# Substitutions in a minibinder against a DUF2007 domain-containing protein

The target is a DUF2007 domain-containing protein from Flavobacteriaceae.

Target sequence: MTEEYTKVFTESTIIVKRLHTILKEAGVSSRLSDRVESARLGGFGVPPNSVELFVLNEDIKKAQPIIDSFKEKINS

Starting binder: SRLERRVKRELKEAGERFRNSEISEEEFAKQATSIIRNLAERLGADGEMERAVKYFMKQARLLLRLGLMNKDQMVEASLDYLNKAVEVLINQ

Nothing here was measured: the structures and binding outcomes are all computed predictions.

## Design 1: Leu63Met, Lys84Trp, Ala85Ile

Binder Leu63, on helix 3, rests against target Ile14, Ile15 and Arg18. Lys84 and Ala85, on binder helix 4, touch target Phe44, with Lys84 near the target's like-charged Lys17.

This design scores below the parent sequence, meaning the best so far, which is replaced only when outscored. Met63 trades target Ile14 for Phe70, and neither Trp84 nor Ile85 holds a steady contact. Binder Tyr81 and Val88 also lose packing, suggesting that helix 4 sits less snugly.

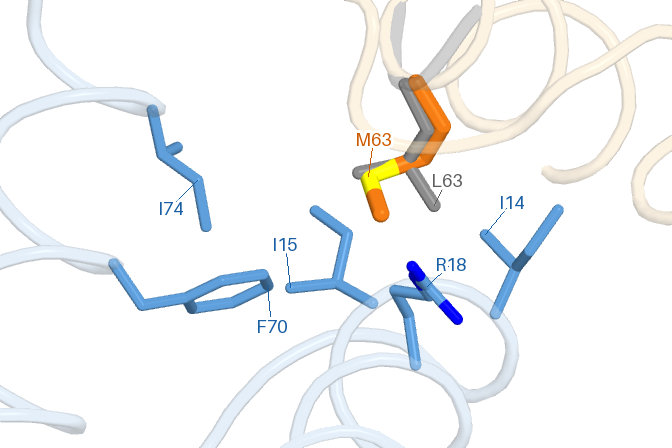
Leu63Met near target Ile14, Arg18 and Phe70, with the old side chain gray, the new one orange and target residues blue. Only one of the repeated predictions is pictured each time, with dashes for its possible hydrogen bonds; the text follows the consensus of the predictions, so the two can differ.

## Design 2: Leu63Trp

Binder Leu63 alone changes, beside target Ile14, Ile15 and Arg18. Tryptophan is predicted to weaken binding sharply. The complex can no longer be modelled reliably, probably because the indole is too large for a site that accommodates leucine.

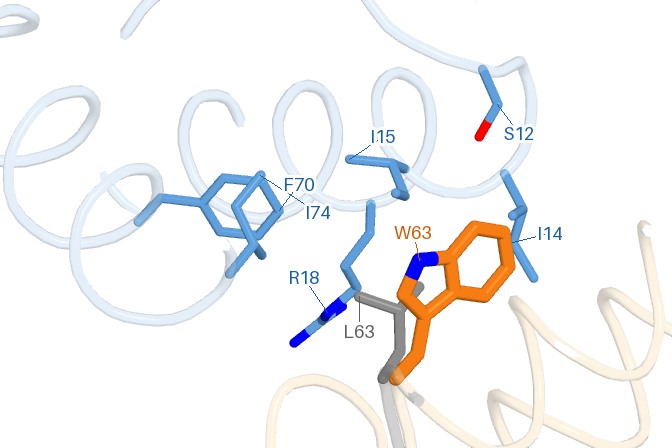
Leu63Trp overlaid on the parent's pose, near target Ile14, Ile15 and Arg18.

## Design 3: Leu63Arg

Arginine now replaces the same leucine beside the target's two isoleucines. The result falls far below the parent sequence, with no dependable binding geometry. A positive charge is likely costly among hydrocarbon side chains, especially next to target Arg18.

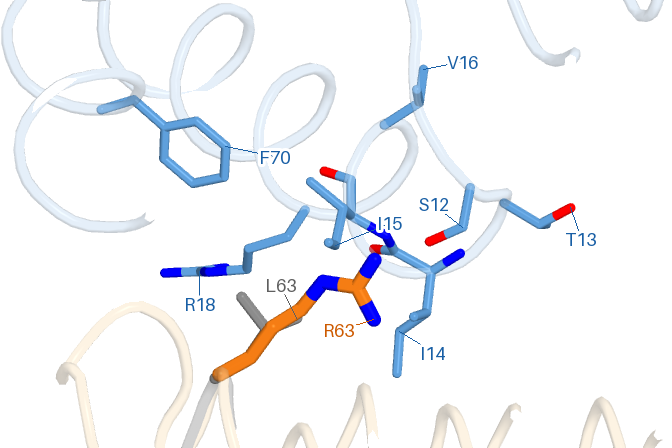
Leu63Arg overlaid on the parent's pose, near target Ile15, Arg18 and Phe70.

## Design 4: Phe56Tyr, Tyr81Ile, Lys84Trp

Phe56, on binder helix 3, leans on target Ile14, while binder Tyr81 and Lys84 meet target Phe44. Together the substitutions are predicted to weaken binding greatly. The binder's placement becomes uncertain, so contacts cannot show which change is responsible.

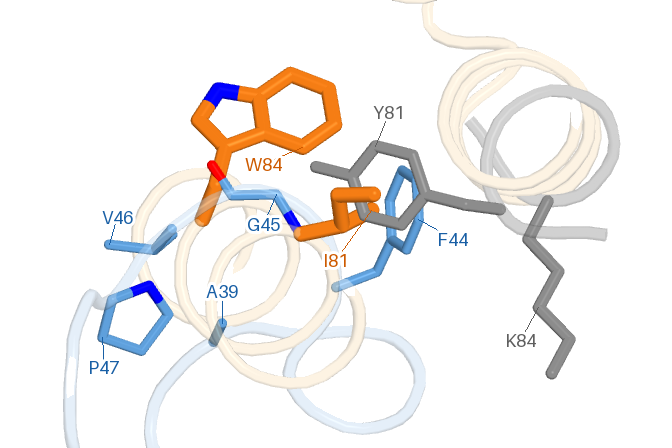
Lys84Trp and Tyr81Ile overlaid on the parent's pose, around target Phe44.

## Design 5: Leu66Tyr

Leu66, on binder helix 3, only grazes target Lys73 and Ile74. With tyrosine there, the design scores below the parent sequence. Tyr66 lies against target Ile74 and hydrogen-bonds to the backbone of target Ser76, and binder Glu48 gains a salt bridge to target Arg40. These added contacts do not explain the drop.

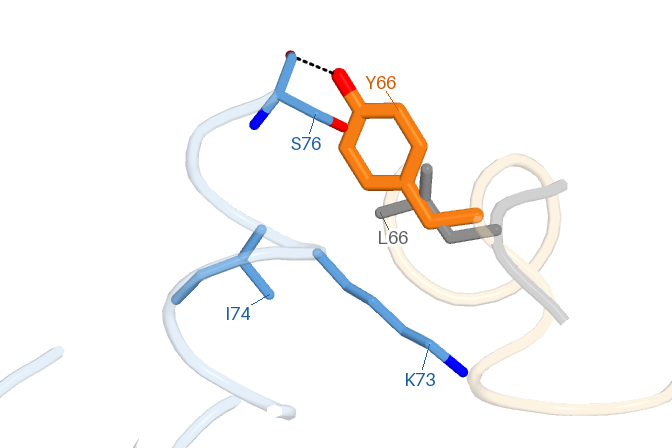
Leu66Tyr beside target Lys73, Ile74 and Ser76.

## Design 6: Glu41Lys, Arg42Glu, Gln59His

Glu41 and Arg42, on binder helix 2, have no lasting target contact. Gln59, on helix 3, hydrogen-bonds to target Ser12 and touches target Ile14.

Predicted binding is essentially unchanged. The swapped charges stay out of the interface. His59 keeps the hydrogen bond and fits against target Ser12 and Ile15, so it seems a fair polar stand-in for glutamine.

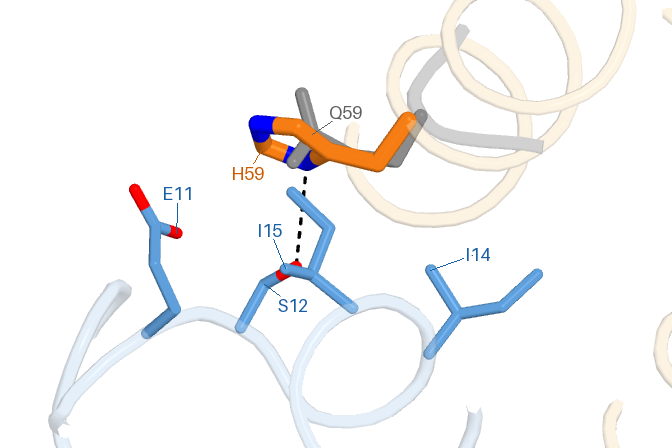
Gln59His beside target Ser12, Ile14 and Ile15.

## Design 7: Val88Trp

Val88, on binder helix 4, contacts target Leu41 and Phe44. Tryptophan scores about level with the parent sequence, so valine stays. Trp88 touches only target Leu41, suggesting that its extra surface goes largely unused.

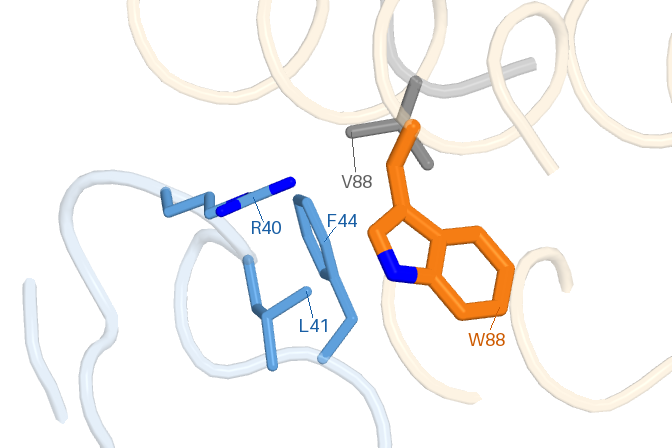
Val88Trp beside target Arg40, Leu41 and Phe44.

## Design 8: Ala52Arg, Lys84Pro, Ala85Leu

Ala52, on binder helix 3, scarcely reaches target Gly45. Binder Lys84 and Ala85 touch target Phe44, the lysine lying near target Lys17.

The combination is predicted to strengthen binding and becomes the parent sequence. Arg52 hydrogen-bonds to the backbone of target Phe44 and Val46, Pro84 meets target Leu41, and Leu85 keeps the Phe44 contact. Binder Glu87 also gains a salt bridge to target Arg40. Arginine's reach to backbone carbonyls and relief of lysine repulsion may both help, but neither is tested alone.

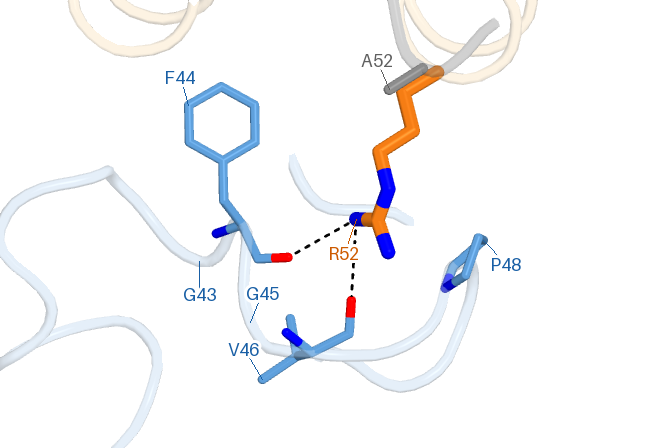
Ala52Arg beside target Phe44, Gly45 and Val46.

## Design 9: Arg52Ala, Leu63Asp, Leu85Tyr

Binder Arg52 bonds to the target backbone, Leu63 sits in the patch around target Ile15, and Leu85 touches target Phe44. This design scores far below the new parent sequence and yields no trustworthy complex. Alanine cannot make arginine's side-chain hydrogen bonds, and aspartate would put charge into a hydrophobic site; either could contribute.

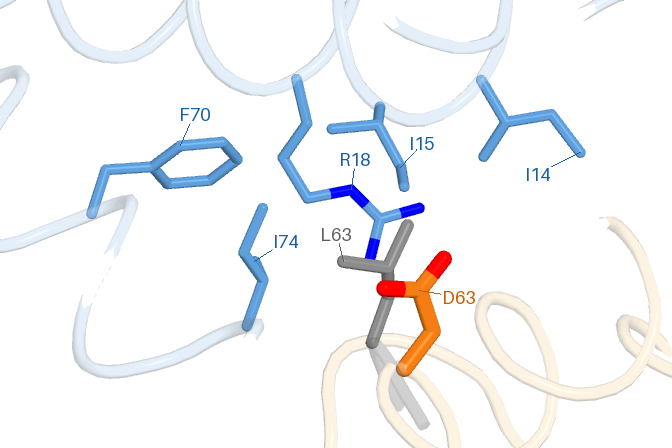
Leu63Asp with target Ile14, Ile15 and Arg18.

## Design 10: Arg52Leu, Leu62Lys, Gln73Arg

Besides the backbone-bonding Arg52, two peripheral binder residues change: Leu62 on helix 3 brushes target Ile74, and Gln73 on helix 4 brushes target Arg18.

The set is predicted to weaken binding. Leu52 touches target Phe44 without hydrogen bonds, while Lys62 bonds to the backbone of target Ile74. Arg73 forms a salt bridge with target Glu25 but presses against target Arg18. Lost bonds and charge repulsion plausibly outweigh the gains.

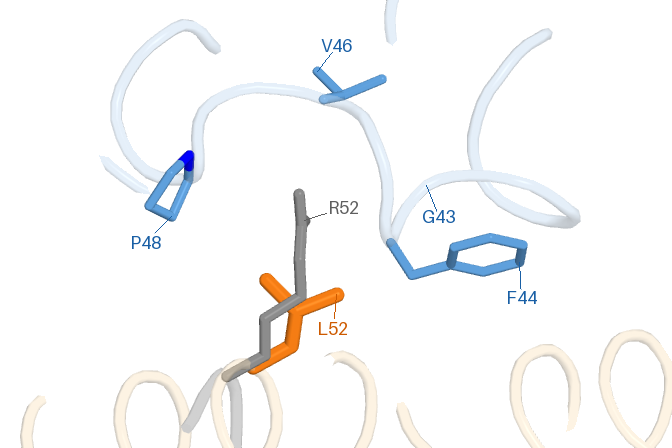
Arg52Leu beside target Gly43, Phe44 and Val46.

## Design 11: Tyr55Thr, Leu63Val, Leu85Val

Three binder side chains shrink: Tyr55 on helix 3, which hydrogen-bonds to target Asn49, Leu63 by the target's isoleucines, and Leu85 by target Phe44.

The design lands far below the parent sequence. Thr55 loses steady contact, and Val63 retains target Arg18 but neither isoleucine, although Val85 still reaches target Phe44. The shorter helix 3 residues probably leave the interface underfilled.

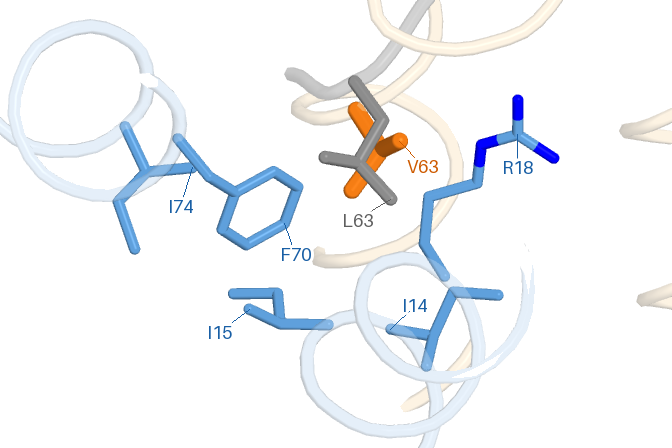
Leu63Val beside target Ile14, Ile15 and Arg18.

## Design 12: Gln59Leu, Leu85Phe, Val88Arg

Binder Gln59 now lies against target Ile14 and Ile15, Leu85 against target Phe44, and Val88 against target Leu41.

These substitutions are predicted to weaken binding. Leu59 and Phe85 keep the same partners, while Arg88 shifts to target Phe44. Binder Tyr55, Pro84 and Glu87 lose their respective contacts with target Asn49, Leu41 and Arg40, so the cost may be indirect.

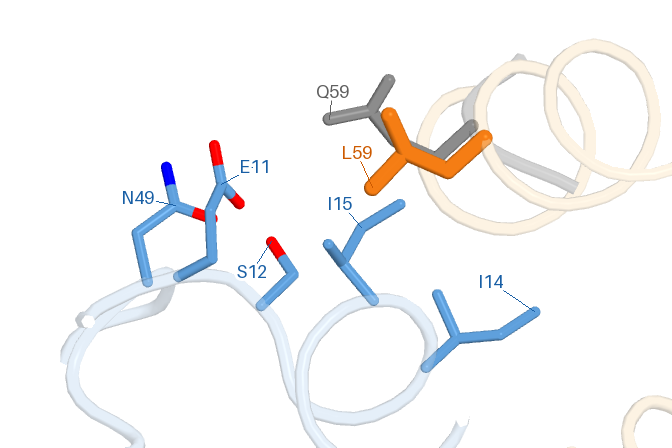
Gln59Leu beside target Ile14, Ile15 and Asn49.

## Design 13: Arg52Trp, Ala60Val, Leu85Trp

Ala60, on binder helix 3, just skims target Ile14, while binder Arg52 and Leu85 engage the stretch around target Phe44.

The bulkier trio scores below the parent sequence. Both tryptophans settle around target Phe44 and its neighboring glycines, and Val60 meets target Ile14. However, arginine's hydrogen bonds vanish and binder Tyr55, Gln59 and Leu63 each lose a contact, so new packing seems to displace better interactions.

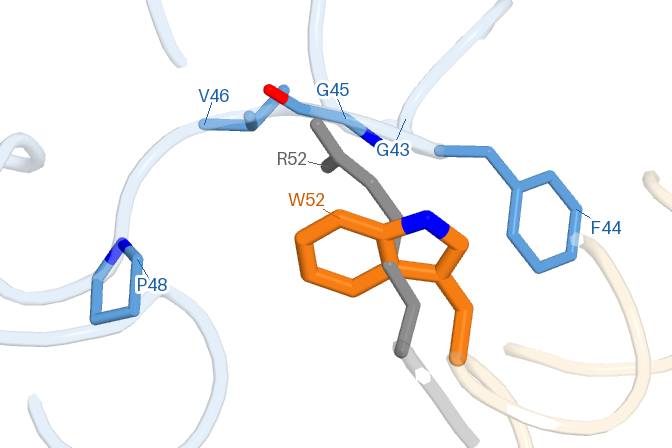
Arg52Trp beside target Phe44, Gly45 and Val46.

## Design 14: Arg52Val, Leu63Gly, Gln73Leu

Binder Arg52 holds the target backbone, Leu63 covers target Ile14 and Ile15, and Gln73 lightly contacts target Arg18. Predicted binding weakens severely, and no reliable arrangement emerges. Removing the side chain at 63 is a likely contributor, particularly as glycine also tends to destabilize helices.

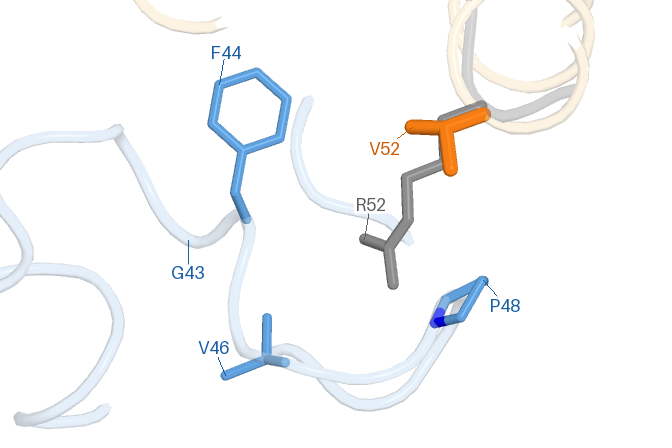
Arg52Val overlaid on the parent's pose, near target Phe44 and Val46.

## Design 15: Gln59Phe, Gln73Tyr, Pro84Val

Binder Gln59 touches target Ile14 and Ile15, Gln73 borders target Arg18, and Pro84 meets target Leu41. The variant scores far below the parent sequence. An aromatic ring at 59 might crowd the interface, but the modelled complex is too uncertain to say.

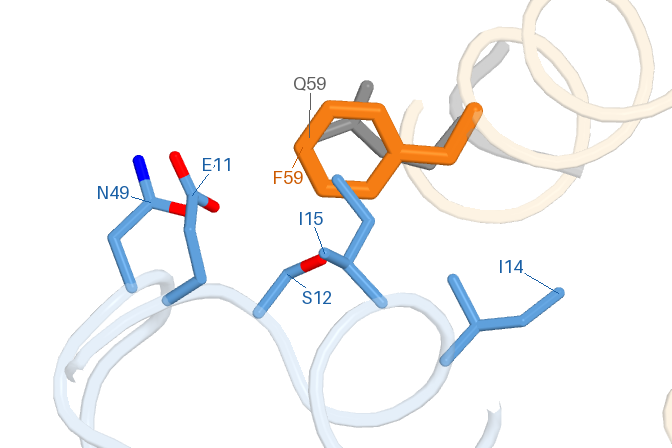
Gln59Phe overlaid on the parent's pose, near target Ser12, Ile14 and Ile15.

## Design 16: Tyr55His, Met69Lys, Leu85Ile

Binder Tyr55 bonds to target Asn49, Met69 in a binder loop touches target Ile14, and Leu85 touches target Phe44. Changing all three is predicted to weaken binding greatly, leaving no credible docking. One possible cause is the lysine's charge near target Ile14 and Arg18.

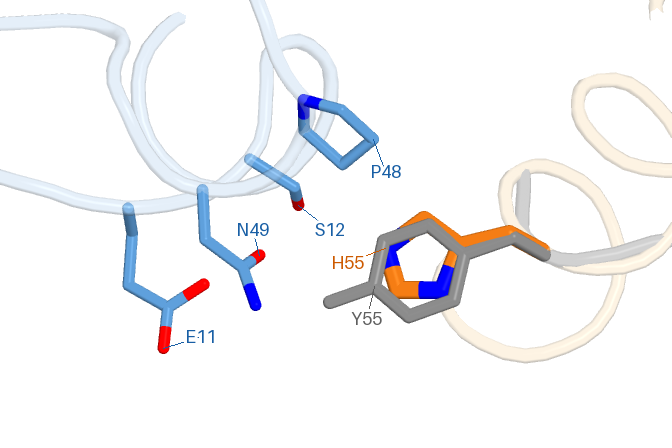
Tyr55His overlaid on the parent's pose, near target Ser12, Pro48 and Asn49.

## Design 17: Leu62Lys

Binder Leu62, in marginal contact with target Ile74, now changes alone. The design roughly ties with the parent sequence and is not kept. Lys62 lies along target Ile74 and hydrogen-bonds to its backbone without evident benefit. This suggests that the loss in design 10 comes from Arg52Leu, Gln73Arg or both.

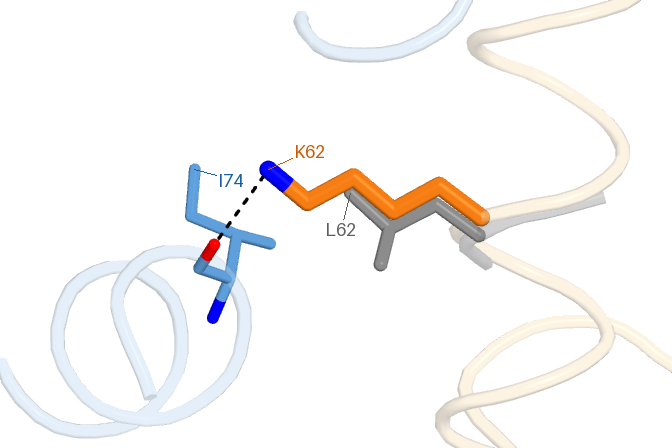
Leu62Lys beside target Ile74.

## Design 18: Phe56Glu

Binder Phe56 makes a hydrophobic contact with target Ile14. Glutamate scores above the parent sequence and is kept.

Glu56 nestles against target Ser12, Thr13 and Ile14, hydrogen-bonding to the backbone of the latter two and to the threonine side chain. Those two residues begin a target helix, where backbone NH groups lack helical partners, so the carboxylate probably caps it. Nearby, binder Arg52 moves a backbone bond from target Phe44 to Gly43.

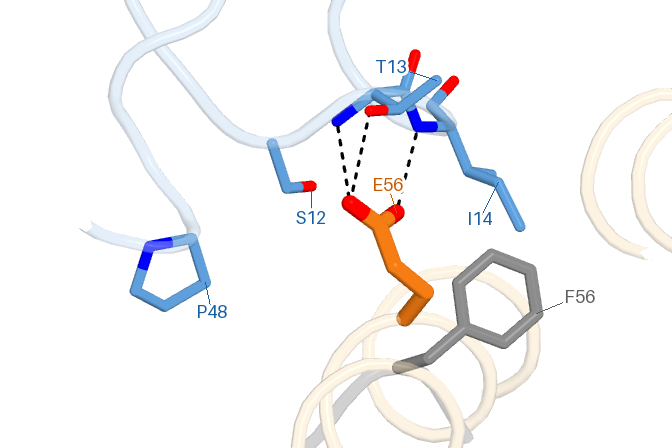
Phe56Glu beside target Ser12, Thr13 and Ile14.

## Ala52Arg, Phe56Glu, Lys84Pro and Ala85Leu together

Design 18 is the best overall, scoring far above the starting binder with a confidently predicted interface.

Final binder: SRLERRVKRELKEAGERFRNSEISEEEFAKQATSIIRNLAERLGADGEMERRVKYEMKQARLLLRLGLMNKDQMVEASLDYLNPLVEVLINQ

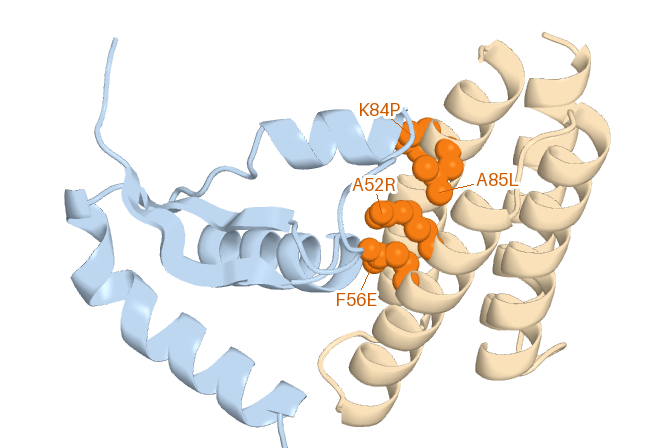
The final complex, with the target pale blue, the binder pale orange and side chains that differ from the start as orange spheres.

The predictions favor a binder whose helix 3 combines close hydrophobic fit with hydrogen bonds to the target backbone. Leucine is preferred at 63, against target Ile15, Arg18 and Phe70: every design that replaces it scores lower. Glutamate at 56 suits the helix start at target Thr13 and Ile14. Arginine at 52 suits the loop backbone at target Gly43 and Val46, though its support comes only from combined substitutions.

Around these, binder Tyr55 and Gln59 add packing, Leu66 and Leu68 cover target Phe70, Lys73 and Ile74, and Pro84 and Val88 meet target Arg40 and Leu41. Histidine at 59, lysine at 62 and tryptophan at 88 appear tolerated.

The predictions argue against a large ring or positive charge at 63 and, less directly, against small or acidic residues there and hydrophobic replacements for Arg52. Extra contact at the rim, from positions 62 or 66, brings no predicted gain.